# A minibinder against a Neisseriaceae outer membrane protein

The binder covers a helical surface of its target, an outer membrane protein from Neisseriaceae, where exposed nonpolar side chains lie beside positively charged arginines.

Target: MTHRLSQVLTSVLLLSGSLNAMAENMKFGYVNAARVYSESQTAQQIEQNLQKEFANQQQKINALQQENNQIREKLVSGSLKANDKQKLETKLVQNRMAVAKFLEDYNLRRNEEFAALQQNANAIVRRLAEQEHFDLIVQEAVFVRAQYDITERVIKLLDGR

Starting binder, 63 residues: SPRDYFKKFLTEEKKKMLIESFDRLEDIMASAKDPGDPAVIAAQNTVIRKIKVLYDLLQEDAQ

At the outset, F22, L25 and M29 of the binder's second helix rest against the target, while D23 and E26 form salt bridges with target R72 and R96. The third helix contributes V40, I41 and Q44, and the connecting loop contributes P35.

All structures and effects here come from computation, and none is measured experimentally. Each design applies its swaps to the parent sequence, the best one so far, and is compared with it.

## F22N and G36M

Binder F22 lies against target R96 and M97, and loop residue G36 grazes target Y106, N107 and R110. With these swaps the modelled interface deteriorates sharply, and no reliable pose emerges. Asparagine gives up a broad nonpolar face, while methionine may crowd the loop; either could be responsible.

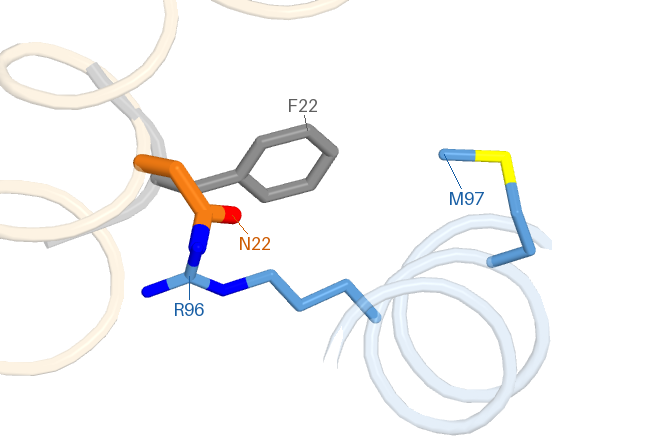
F22N near target R96 and M97, overlaid on the parent's pose, with the old side chain gray, the new one orange and target residues blue. Throughout, dashed lines are the polar contacts of just the one model drawn; the discussion ignores those that don't recur across predictions.

## E26K and Q44K

Binder E26 pairs with target R72 and R96, and Q44 rests on target A100 and L103. The design is expected to be a much weaker binder, and its placement is uncertain. K26 probably turns attraction to the arginines into repulsion, and K44 brings a charge to a nonpolar patch.

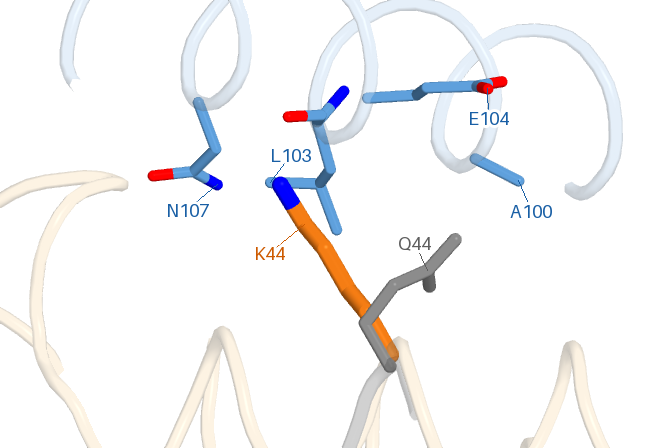
Q44K overlaid on the parent's pose, with target A100, L103, E104 and N107.

## F22Q and L25V

The binder's F22 covers target R96 and M97, and its L25 meets target L103. The modelled interface deteriorates badly, leaving no dependable pose. Glutamine is polar and valine is shorter than leucine, so both swaps plausibly remove nonpolar contact.

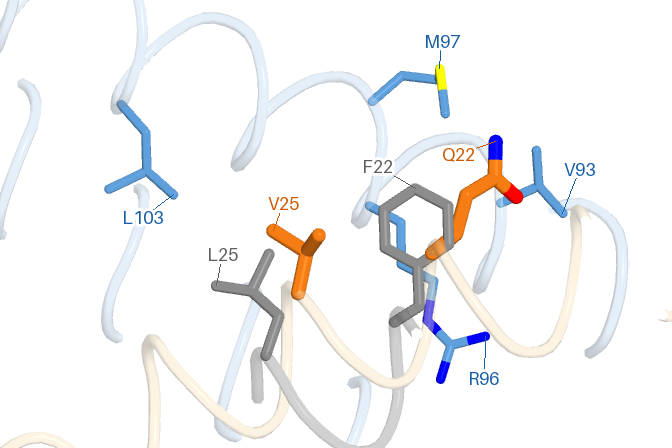
F22Q and L25V overlaid on the parent's pose, with target V93, R96, M97 and L103.

## F22Q and I51V

The same swap of the ring beside target R96 and M97 now accompanies one at binder I51, which has no consistent target contact. A far weaker binder is expected, again without a settled pose. Recurring in both designs, F22Q is the likelier cause, though it is never tested alone.

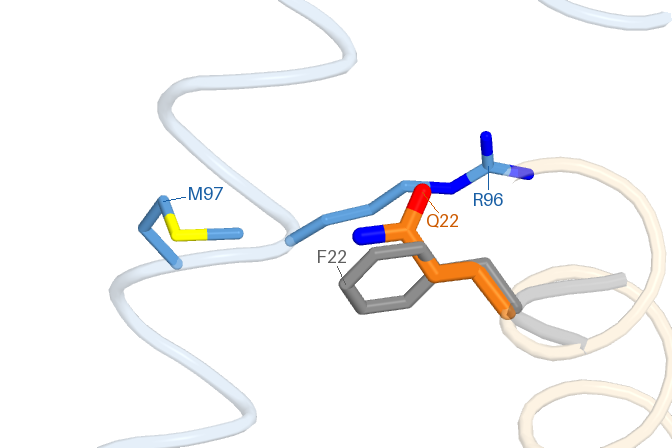
F22Q overlaid on the parent's pose, beside target R96 and M97.

## F22Y and V40I

Binder F22, against target R96 and M97, gains a hydroxyl, and V40, against target L103, gains a methyl group. The modelled interface holds about level, and the parent sequence stays. Y22 touches R96 but no longer M97, while I40 still meets L103. Retaining the ring and the branched nonpolar side chain seems to preserve most of the fit.

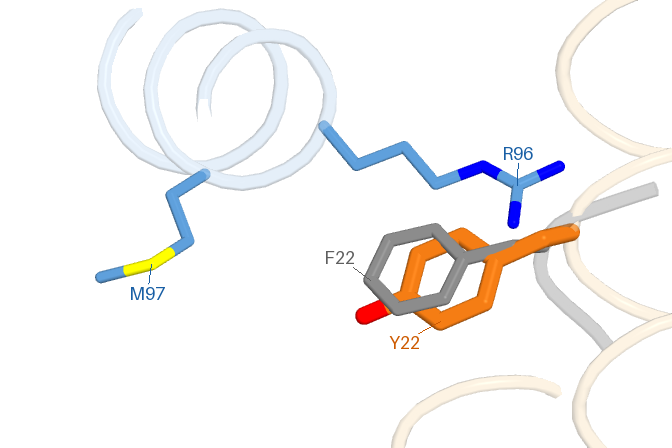
F22Y beside target R96 and M97.

## F22Y and I51L

Tyrosine again replaces the binder's ring at target R96 and M97, while I51, with no regular target partner, becomes leucine. This design is expected to be a much weaker binder and cannot be placed reliably. Since F22Y is tolerated alongside V40I, suspicion falls on I51L or the combination, but the contacts offer no explanation.

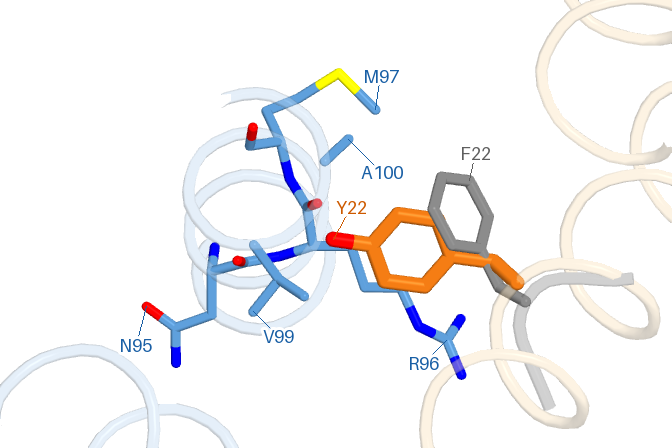
F22Y overlaid on the parent's pose, with target N95, R96, M97, V99 and A100.

## I19V and F22H

Binder I19 only brushes target R96, whereas F22 leans on R96 and M97. The modelled interface deteriorates severely, with no credible pose. Histidine keeps a ring, but a smaller and more polar one, which may cover this patch poorly. The effect of I19V cannot be separated out.

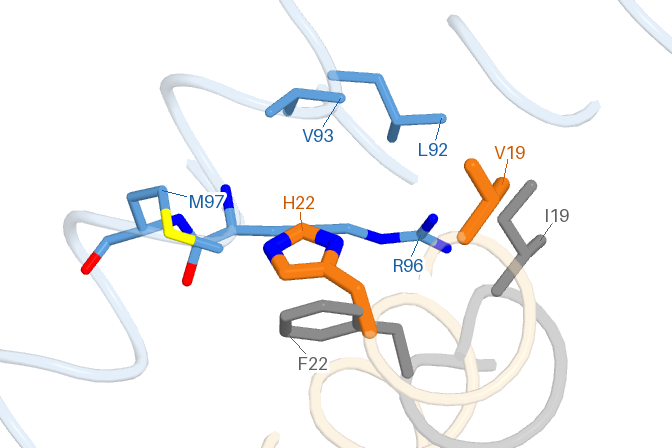
F22H and I19V overlaid on the parent's pose, with target L92, V93, R96 and M97.

## L25I and Q44L

Binder L25 and Q44 both contact target L103, and Q44 also reaches target A100. The result is expected to be a weaker binder, and its pose is doubtful. Both replacements are nonpolar, so side-chain shape or glutamine's polar tip may matter more than added hydrophobicity.

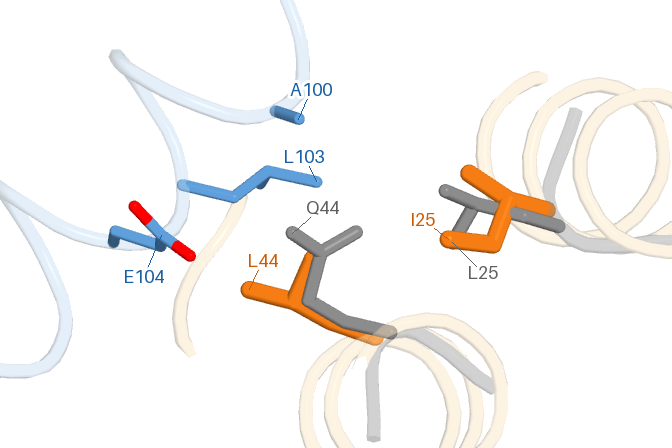
Q44L and L25I with target A100, L103 and E104.

## S21A and E26D

Binder S21 makes no lasting contact with the target, while E26 forms salt bridges with target R72 and R96. The modelled interface improves, and this design becomes the parent sequence.

D26 keeps its bridges, A21 remains out of contact, and binder D23 now also presses against R72. The shorter acid may hold the arginines closer, and alanine may stabilize the helix; either could account for the gain.

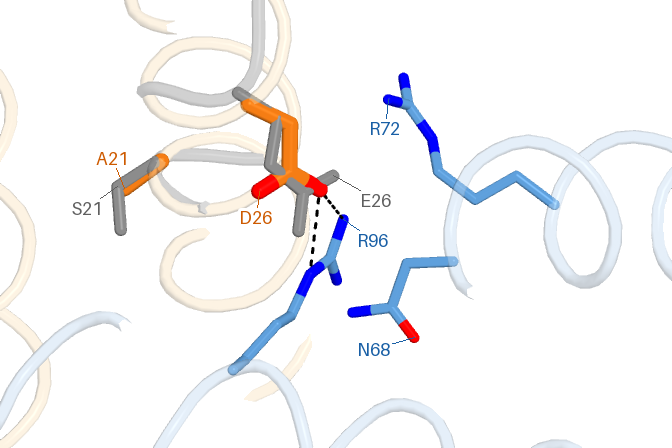
E26D and S21A with target N68, R72 and R96.

## D23N and L25M

Binder D23 lies against target R72 and pairs with both it and R96; L25 contacts target L103. A much weaker binder is expected from these swaps, and no convincing pose is found. Asparagine keeps aspartate's size without its charge, so lost salt bridges are a plausible cause, although methionine may also fit less well than leucine.

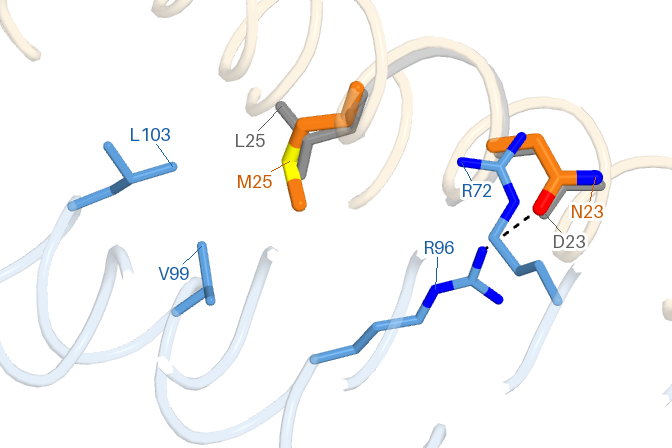
D23N and L25M with target R72, R96, V99 and L103.

## F22Y and D23K

Binder F22 sits on target R96 and M97, next to D23 and its bridges to target R72 and R96. The modelled interface deteriorates greatly and the pose becomes unreliable. Lysine facing the arginines is the obvious suspect, consistent with the design containing D23N, though tyrosine may contribute.

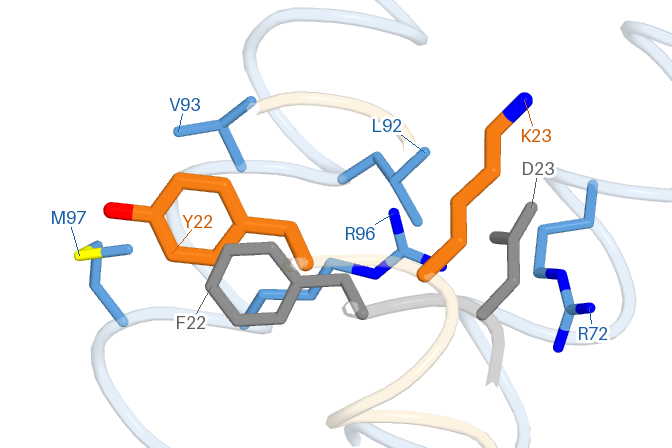
F22Y and D23K overlaid on the parent's pose, with target R72, L92, V93, R96 and M97.

## L25V and D27E

In the parent sequence, L25 touches target L103 and D27 forms a salt bridge with target R72. The new design is expected to be a far weaker binder, with no secure placement. Because D27E preserves the charge, valine's shorter reach seems the likelier problem, though the longer acid could also disturb the pairing.

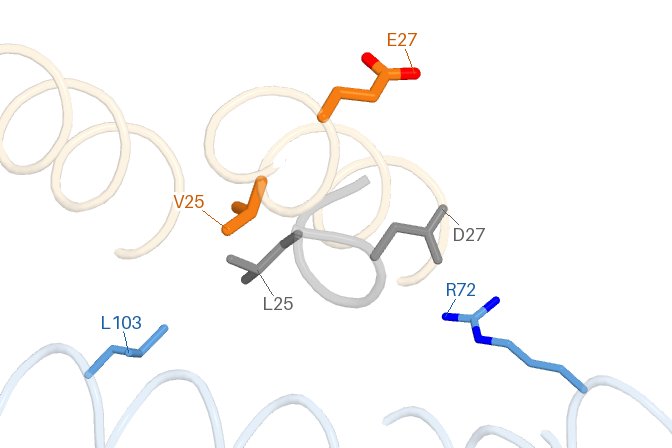
L25V and D27E with target R72 and L103.

## F22Y and P35K

Binder F22 contacts target R96 and M97. Loop residue P35 nestles against target F102 and Y106, and its backbone hydrogen-bonds to target N107. Here the modelled interface deteriorates heavily and yields no trustworthy pose. Replacing proline may loosen the loop and sacrifice its fit against the aromatic rings, although the accompanying F22Y leaves the cause uncertain.

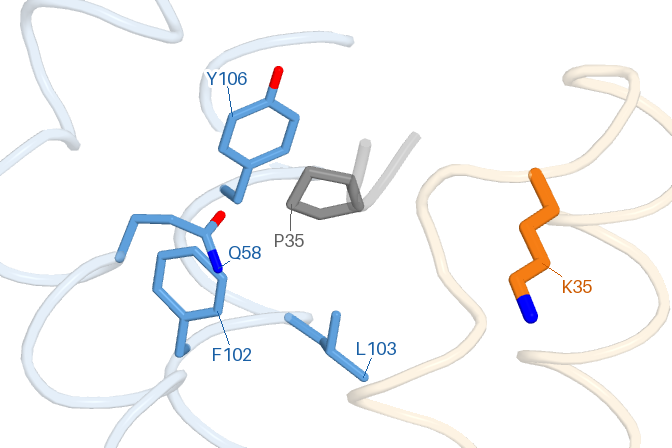
P35K overlaid on the parent's pose, with target Q58, F102, L103 and Y106.

## F22Y and I41A

Binder F22 rests on target R96 and M97, and I41 now only skims target N107. This pair is expected to give a weaker binder. Y22 retains R96 alone, A41 has no stable contact, and binder Q44 loses a hydrogen bond to the backbone of target A100. Isoleucine's bulk may help seat the third helix.

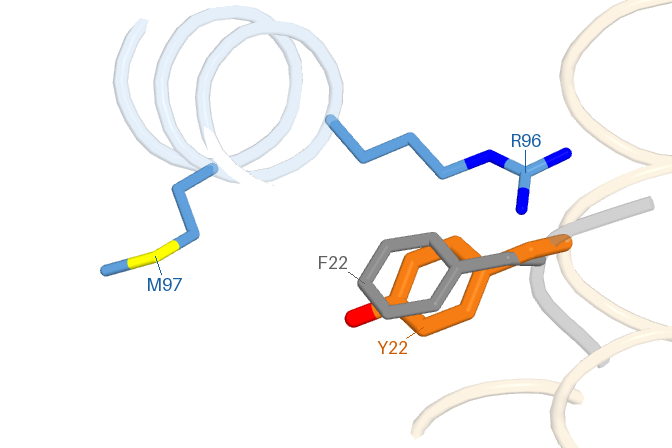
F22Y with target R96 and M97.

## I19D and M29W

Binder I19 makes only glancing contact with target R96, while M29 lies against target Q65, V99 and L103. The modelled interface improves greatly, making this the new parent sequence.

The binder shifts, and D19 forms a salt bridge with R96, while W29 keeps only L103. The binder also gains backbone hydrogen bonds from F22 to R96 and from G36 to target R110, and L25 reaches target A100. Binder D23 and D26 let go of target R72. Gathering the acids around R96 plausibly drives the gain, but tryptophan's share is unresolved here.

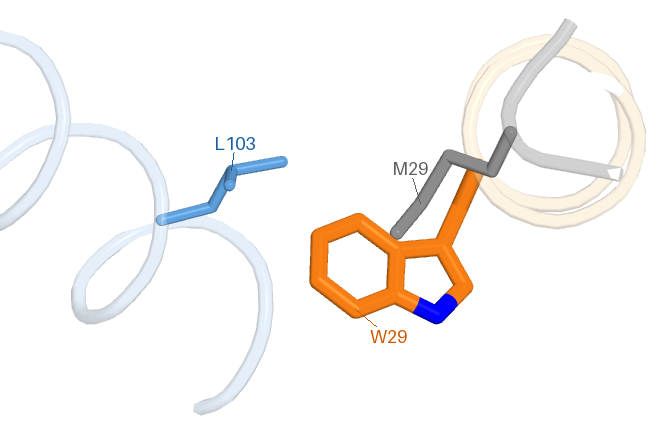
M29W beside target L103, with the old binder overlaid on the new pose.

## F22R and N45E

Binder F22 now combines contact with target R96 and M97 with its backbone hydrogen bond to R96, and N45 hydrogen-bonds to target N107. A much weaker binder is expected, and the pose is left undefined. R22 would put positive charge beside R96, while E45 would lose asparagine's hydrogen-bond donor and might be repelled by target E104.

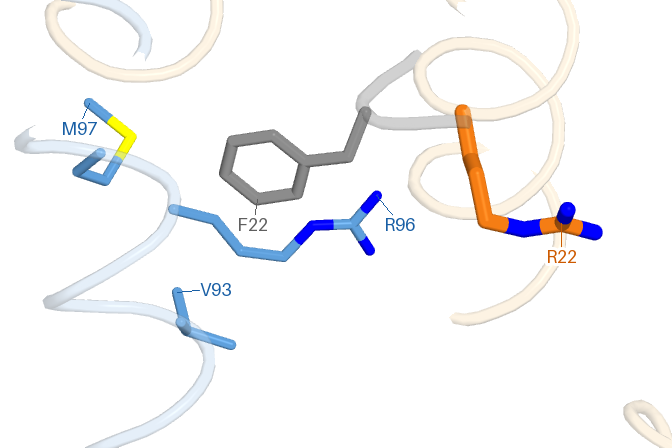
F22R overlaid on the parent's pose, with target V93, R96 and M97.

## L10S and W29M

Binder L10 lies in a loop without persistent target contact, and W29 rests on target L103. The modelled interface improves, and both swaps pass into the parent sequence.

S10 stays clear of the target and M29 still meets L103, so the contacts do not explain the gain. Tryptophan appears dispensable, which points to I19D as the main source of the earlier improvement.

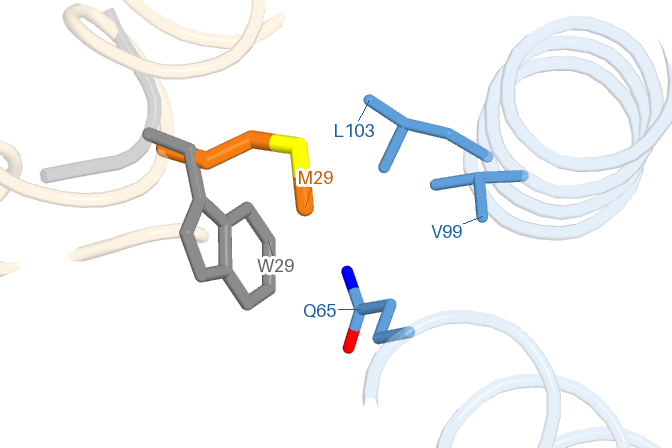
W29M with target Q65, V99 and L103.

## Q44L and K52Y

Binder Q44 touches target L103 and hydrogen-bonds to target N107; K52 lies along target E104 and forms a salt bridge with it. The design is expected to be a weaker binder. L44 merely grazes N107, while Y52 contacts target M97 and E104 and hydrogen-bonds to the latter. Tyrosine's added surface apparently does not make up for the lost charge pair and glutamine contacts.

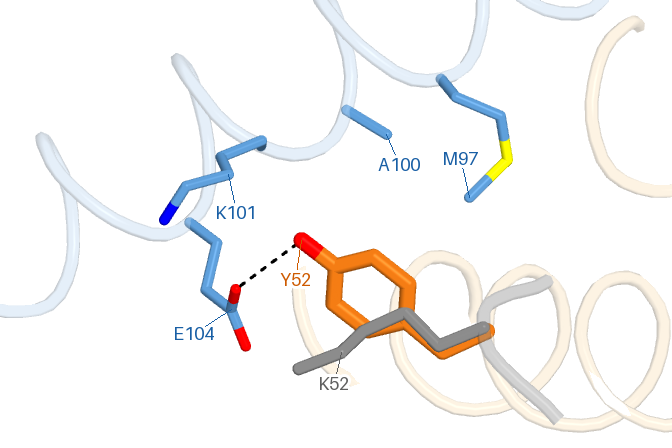
K52Y with target M97, A100, K101 and E104.

## F22W and I51T

Binder F22 contacts target R96 and M97, and in the current pose I51 also reaches M97. The modelled interface is essentially unchanged in quality, so the parent sequence is kept.

The binder moves, with W22 against target R96, V99 and A100, and T51 against R96, M97 and A100. Binder K15 gains a salt bridge with target E89, but binder E12 comes near that same negative charge. Binder D23 loses its bridge to R96, and L25 leaves target A100 and L103. The gains and losses seem to cancel.

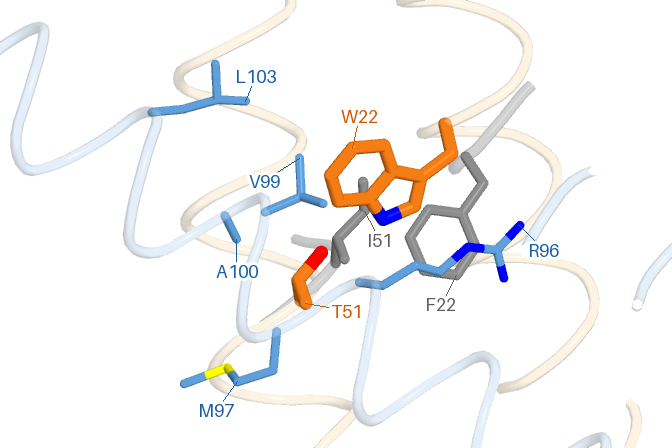
F22W and I51T with target R96, M97, V99, A100 and L103, the old binder overlaid on the new pose.

## The resulting sequence

The best design carries L10S, I19D, S21A and E26D, with methionine restored at position 29. Its interface is confidently modelled, and it is expected to be a much stronger binder than the starting sequence.

Final binder: SPRDYFKKFSTEEKKKMLDEAFDRLDDIMASAKDPGDPAVIAAQNTVIRKIKVLYDLLQEDAQ

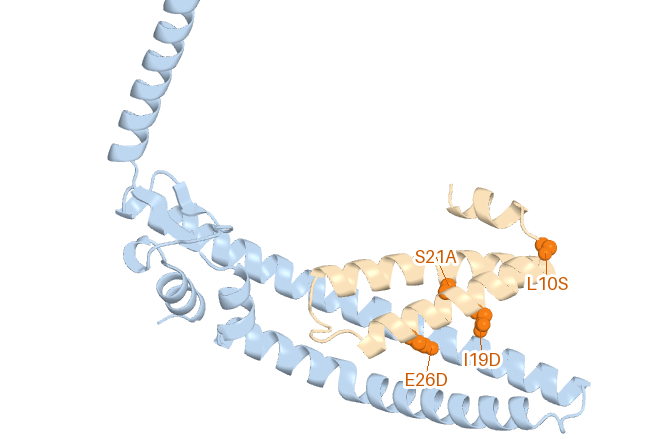
The final complex, with the target pale blue, the binder pale orange and side chains that differ from the start as orange spheres.

## What this target wants from a binder

The predictions favor acids around target R96, supplied by aspartates at binder positions 19, 23 and 26. Beside them, position 22 suits a large aromatic ring against target R96 and M97. Phenylalanine serves well, while tyrosine and tryptophan at best break even.

Target A100 and L103 call for nonpolar cover, which comes from binder L25, with M29 and I48 also on L103. Binder I51 and Y55 cover target M97, and Y55 reaches target V93. Polar partners complete the modelled interface: binder Q44 and N45 hydrogen-bond to target N107, the G36 backbone bonds to target R110, and K52 pairs with target E104. Binder I41 adds bulk against N107 and R110.

The predictions argue against positive charge at binder positions 22, 23 and 26, smaller polar residues at 22, and removing the charge at 23. They also favor keeping L25, P35, I41 and Q44. Because every swap comes with a partner, these preferences are inferences, firmest where several designs agree.